# An antibody Fv against an actinomycete maleylpyruvate isomerase domain protein

The starting design was an antibody Fv that sat across a loop and its neighboring strands and helices on the target, a mycothiol-dependent maleylpyruvate isomerase metal-binding domain-containing protein from Actinomycetes. All structures and binding effects here were computed, and none was tested experimentally.

Target: MSTVMELACAERADLAELLATLSPQQWASPSLCTGWTVKDVVAHVISYEELGVGGLLGRFAKGRVVNANQVGVEEYSSLTTQQLVDVLRAHLRPRGLTAAFGGMIGLVDTTIHHQDIRRALSLPRAVPAERLLRVLSLVQRNPRLGTPRRIRGLRLQANDIDWQCGHGLEVLGPGEALLMAITGRGDALGDLSGPGQPVLAARVGP

Starting design: VH: EVQLVQSGAEVKKPGESLRISCKGSGYTFTKSAISWVRQMPGKGLEWMGRINLRRDRINYSPSFQGHVTLSADKSISTAYLQWSSLKASDTAIYYCARAEELLLTVLDSWGQGTLVTVSS VL: DIQMTQSPSSLSASVGDRVTITCRASQSISYYLNWYQQKPGKAPKLLIYAADTLQSGVPSRFSGRLSGTDFTLTISSLQPEDFATYYCQQIYGNTLTFGQGTKVEIK

With each chain numbered sequentially, the center of the site was the target's N159–D162 loop. Heavy-chain L102 and L104 in CDR-H3 made backbone hydrogen bonds to target D162 and D160, respectively, while heavy-chain R54 and R55 in CDR-H2 formed salt bridges with D162. Light-chain Y32 hydrogen-bonded to target D160, and light-chain Y92 and N94 to target N159.

## CDR-H2 and the acidic loop

In round 1, heavy-chain R50K, N52D and R55K were predicted to weaken binding greatly. In the parent, the best design so far, R50 had grazed target N159, N52 had grazed D162, and R55 had lain against D162 and Q164. The variant had no reliable pose. A new carboxylate near D162 may have been repelled, but the three edits could not be separated.

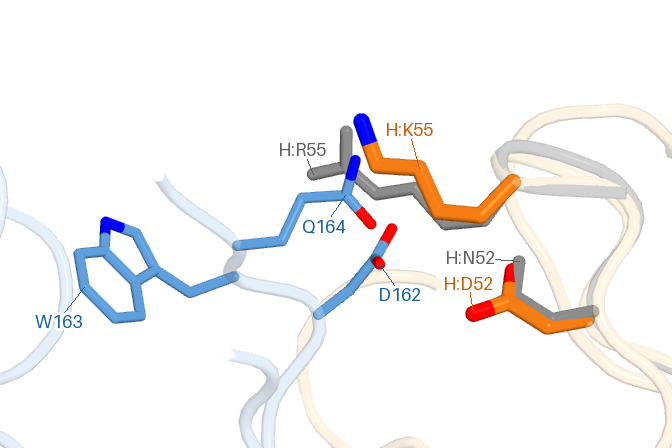
Heavy-chain R55K and N52D overlaid on the parent's pose near target D162, W163 and Q164, with old side chains gray, new ones orange and target residues blue. Dashes in these pictures mark polar contacts in a single prediction; the description keeps to bonds found in a majority of the models.

With heavy-chain N52R and D108G applied in round 2, modeled binding was sharply reduced. Again the Fv found no convincing placement. D108, in CDR-H3, had made no lasting target contact. Arginine at 52 offered a charge that should suit target D162, but it may have been too bulky for the space.

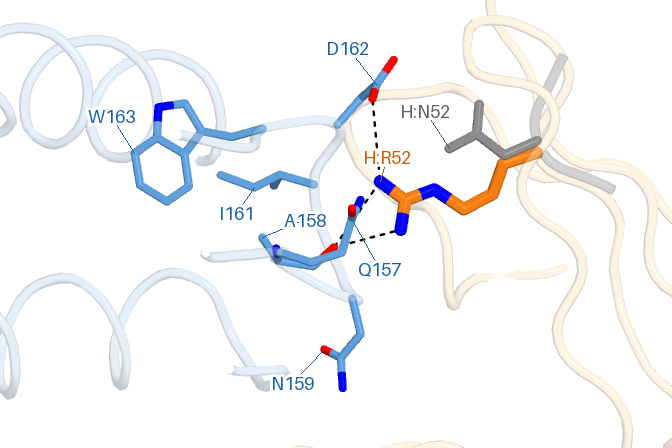
Heavy-chain N52R beside target Q157–N159 and I161–W163.

## Nonpolar side chains around D160

Once heavy-chain L103A and light-chain Y92D were made in round 3, the predicted interaction was undermined. Leucine had rested on target A129, whereas alanine only brushed D160 and I161. Tyrosine had bonded to target N159 and D191, whereas aspartate held no stable contact, perhaps because D191 repelled it. Light-chain Y32 also lost its hydrogen bond to target D160, and the few contacts gained elsewhere evidently did not compensate.

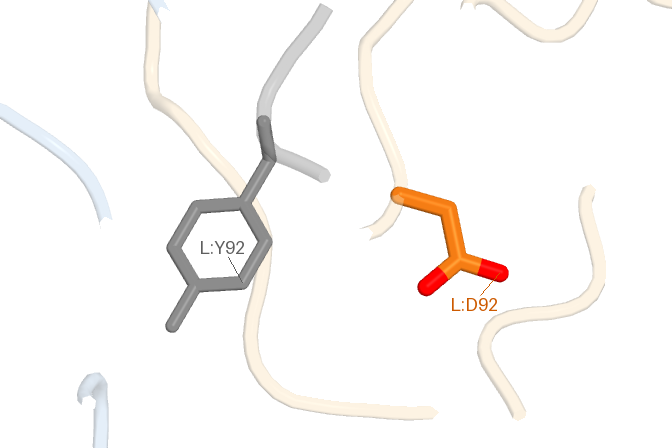
Light-chain Y92D, with the old binder overlaid on the new pose and no target residue near enough to draw.

Round 4 combined heavy-chain R55Y and L103W with light-chain Y32F, which seemed to hurt modeled binding. Y55 lay along target D162–Q164, and W103 reached D160 and I161 as well as A129. However, position 55 lost its salt bridge to D162, and F32 lacked the hydroxyl for bonding to D160. Extra packing apparently did not repay those polar losses.

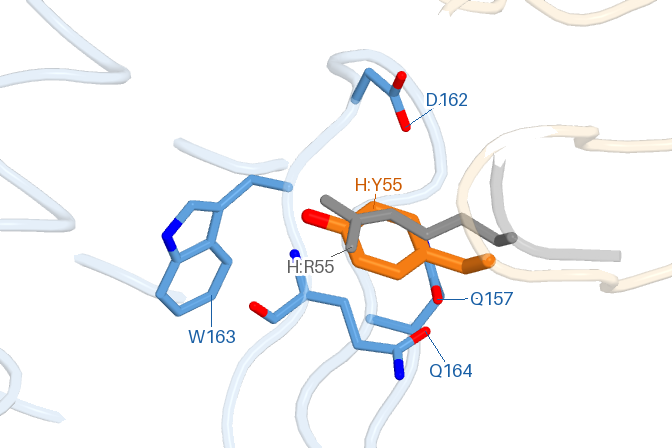
Heavy-chain R55Y near target Q157, D162, W163 and Q164.

Under heavy-chain R57Y and L104F in round 5, predicted binding was severely impaired. R57 had paired with target E170, despite sitting near the positive R155. L104 had fitted against target D160–D162. No dependable pose remained, and either the lost charge or a ring crowding the loop could have been responsible.

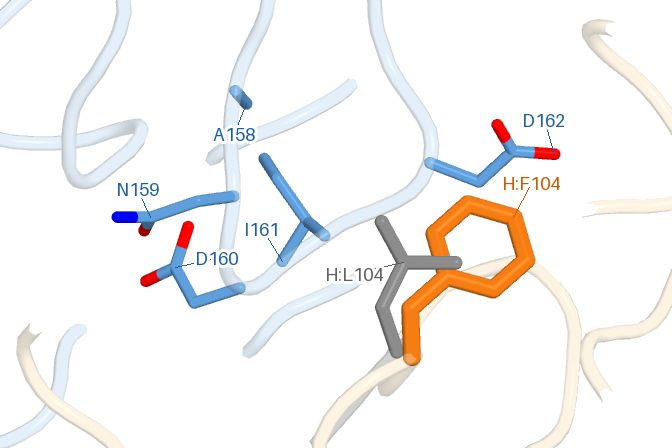
Heavy-chain L104F overlaid on the parent's pose beside target A158–D162.

When light-chain Y92F was introduced in round 6, computed binding was essentially unchanged. Phenylalanine gave up the hydrogen bond to target D191 but still lay against it, kept the backbone bond to N159 and added contact with P174. The hydroxyl therefore looked dispensable. The starting design remained the parent.

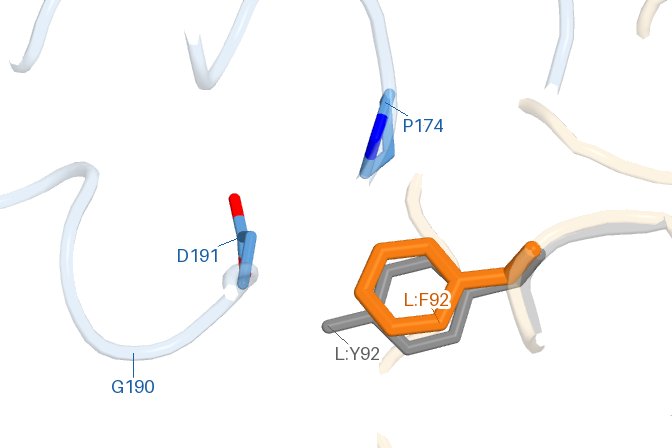
Light-chain Y92F near target P174, G190 and D191.

## CDR-H3 and the light-chain flank

In round 7, heavy-chain L102G strengthened predicted binding and was carried forward. Leucine had pressed against target A129, E130 and L133, while glycine kept only the backbone hydrogen bond to D162. Light-chain Y32 also lost its bond to target D160. These losses did not explain the gain, though glycine may have relieved crowding or let the backbone settle more comfortably.

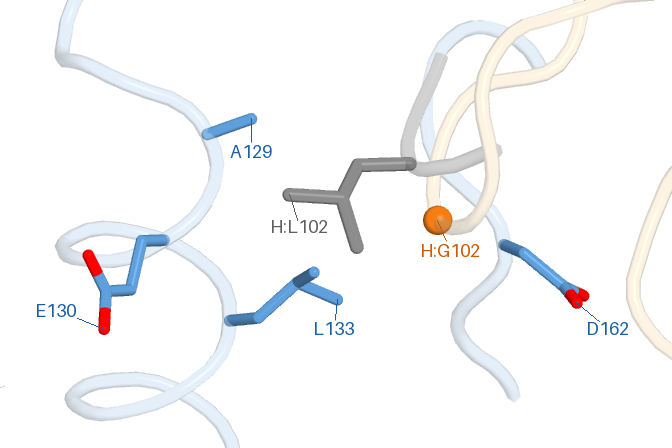
Heavy-chain L102G beside target A129, E130, L133 and D162.

With heavy-chain R57I and G102L and light-chain Y32T applied in round 8, expected binding was greatly reduced. Leucine regained its old contacts, but I57 lost the salt bridge to target E170 and only skimmed R155, Q157 and Q164. T32 scarcely reached target D160, where tyrosine had covered both D160 and P174. Light-chain Y92 also lost its backbone bond to target N159. The decline agreed with a preference for glycine at 102, without isolating it.

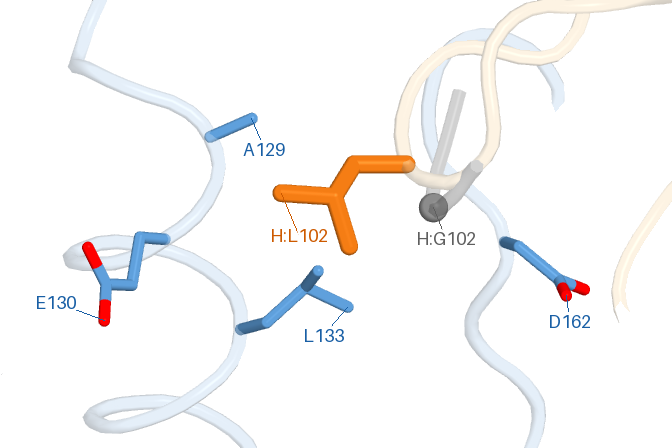
Heavy-chain G102L beside target A129, E130, L133 and D162.

Once light-chain I29R and D52Y were made in round 9, the modeled interaction was strengthened, and this variant became the parent. Neither original residue had made steady contact with the target. R29, in CDR-L1, just reached target P174, while Y52, in CDR-L2, lay on A126 and hydrogen-bonded to its backbone. Light-chain S30 gained a bond to target D160, although light-chain Y92 lost its bond to N159. The wider footprint plausibly helped, but the credit belonged to the pair.

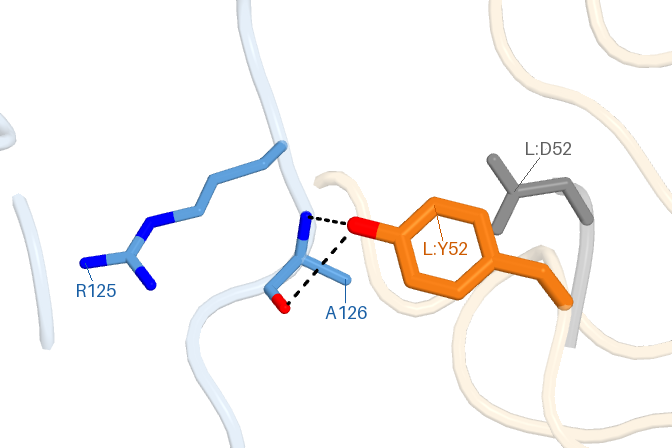
Light-chain D52Y next to target R125 and A126.

Round 10 tested heavy-chain L104N alone, which seemed to hurt predicted binding badly. Leucine had combined a backbone bond to target D160 with packing along D160–D162, and asparagine yielded no trustworthy pose. Since the two are similar in size, the nonpolar surface probably mattered. Together with round 5, this suggested a need for both hydrophobic character and the right shape.

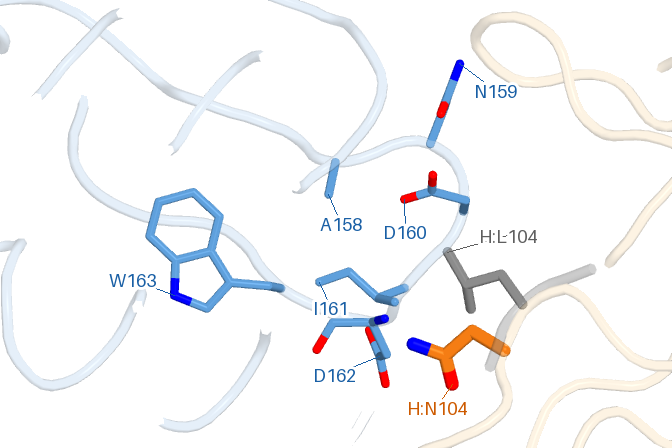
Heavy-chain L104N overlaid on the parent's pose beside target A158–W163.

## CDR-L3 and the D162 contacts

Under heavy-chain D108G with light-chain I91V and T95V in round 11, predicted binding improved, and all three edits were kept. V91 touched target N159 as isoleucine had, and the other two positions stayed out of steady contact. Light-chain Y32 gained a hydrogen bond to the backbone of target A129, so the benefit may have come indirectly, through loop positioning. D108G was tolerated here, which pointed to heavy-chain N52R as the likelier problem in round 2.

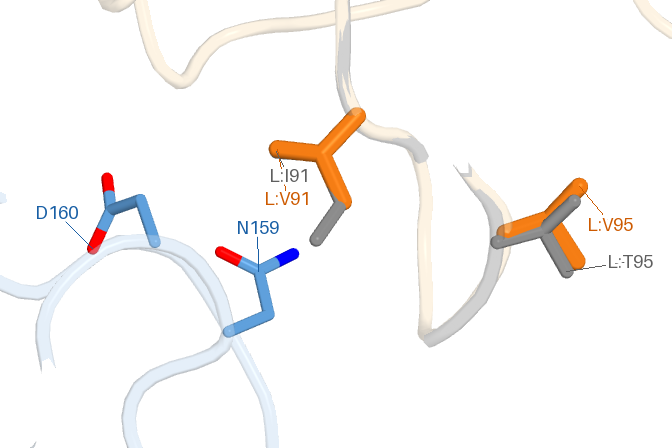
Light-chain I91V and T95V, with target N159 and D160.

When heavy-chain R54K was introduced in round 12, modeled binding stayed about the same, and the parent was retained. Lysine preserved the salt bridge to target D162, suggesting that either positive side chain could serve.

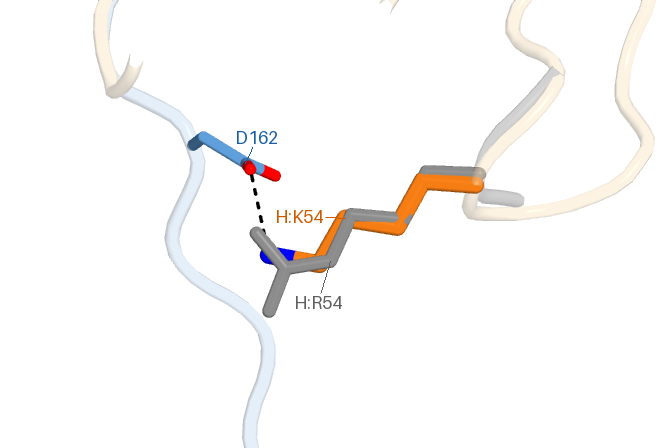
Heavy-chain R54K and target D162.

In round 13, heavy-chain R54Y and light-chain N94W greatly weakened predicted binding. Tyrosine removed a charge that had paired with target D162, and tryptophan added considerable bulk where asparagine had rested on target L172. No credible pose emerged to show which mattered more.

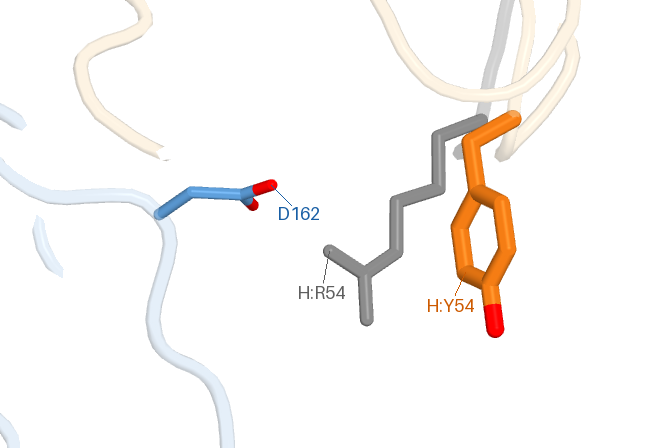
Heavy-chain R54Y overlaid on the parent's pose near target D162.

With light-chain V91P applied in round 14, computed binding was reduced, so the edit was dropped. Valine had sat against target N159, whereas proline only brushed N159 and D160. Its constrained backbone may also have distorted CDR-L3.

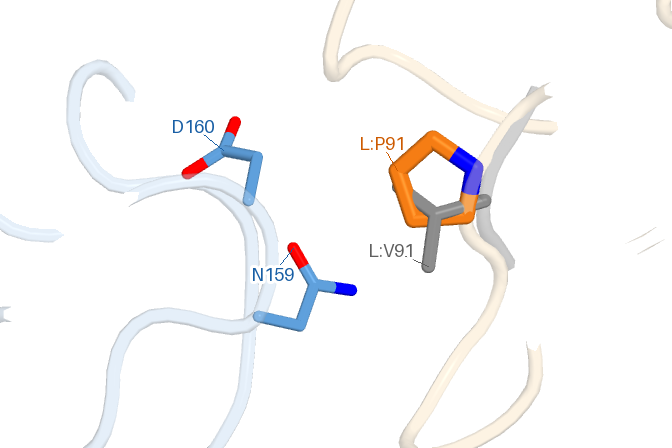
Light-chain V91P near target N159 and D160.

## The whole interface

The best design came from round 11 and carried heavy-chain L102G and D108G with light-chain I29R, D52Y, I91V and T95V. It was predicted to bind far better than the start, with a confidently modeled interface. In that model, light-chain R29 formed a salt bridge with target D191, though it also lay near the positive R119.

Final design: VH: EVQLVQSGAEVKKPGESLRISCKGSGYTFTKSAISWVRQMPGKGLEWMGRINLRRDRINYSPSFQGHVTLSADKSISTAYLQWSSLKASDTAIYYCARAEEGLLTVLGSWGQGTLVTVSS VL: DIQMTQSPSSLSASVGDRVTITCRASQSRSYYLNWYQQKPGKAPKLLIYAAYTLQSGVPSRFSGRLSGTDFTLTISSLQPEDFATYYCQQVYGNVLTFGQGTKVEIK

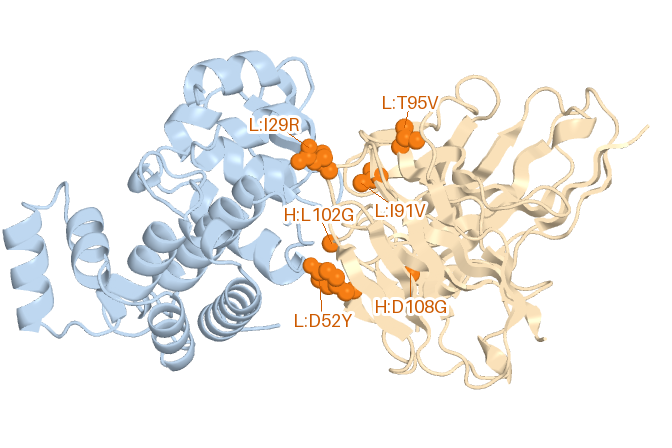
The final complex, with the target pale blue, the binder pale orange and side chains that differ from the start as orange spheres.

The predictions favored a binder that gripped the target's N159–D162 loop through CDR-H3 backbone hydrogen bonds, with glycine at heavy-chain 102 and leucine at 104. Around that core, they favored positive side chains at heavy-chain 54 and 55 facing target D162, a branched nonpolar residue at light-chain 91, and either tyrosine or phenylalanine at light-chain 92. The best model also used tyrosines at light-chain 32 and 52 to bond to the backbone along target A126–A129.

The clearest things to avoid were asparagine at heavy-chain 104 and proline at light-chain 91. Combined edits also argued, less firmly, against placing acids near target D162 or D191, enlarging heavy-chain 52, or replacing the CDR-H2 arginines with uncharged residues.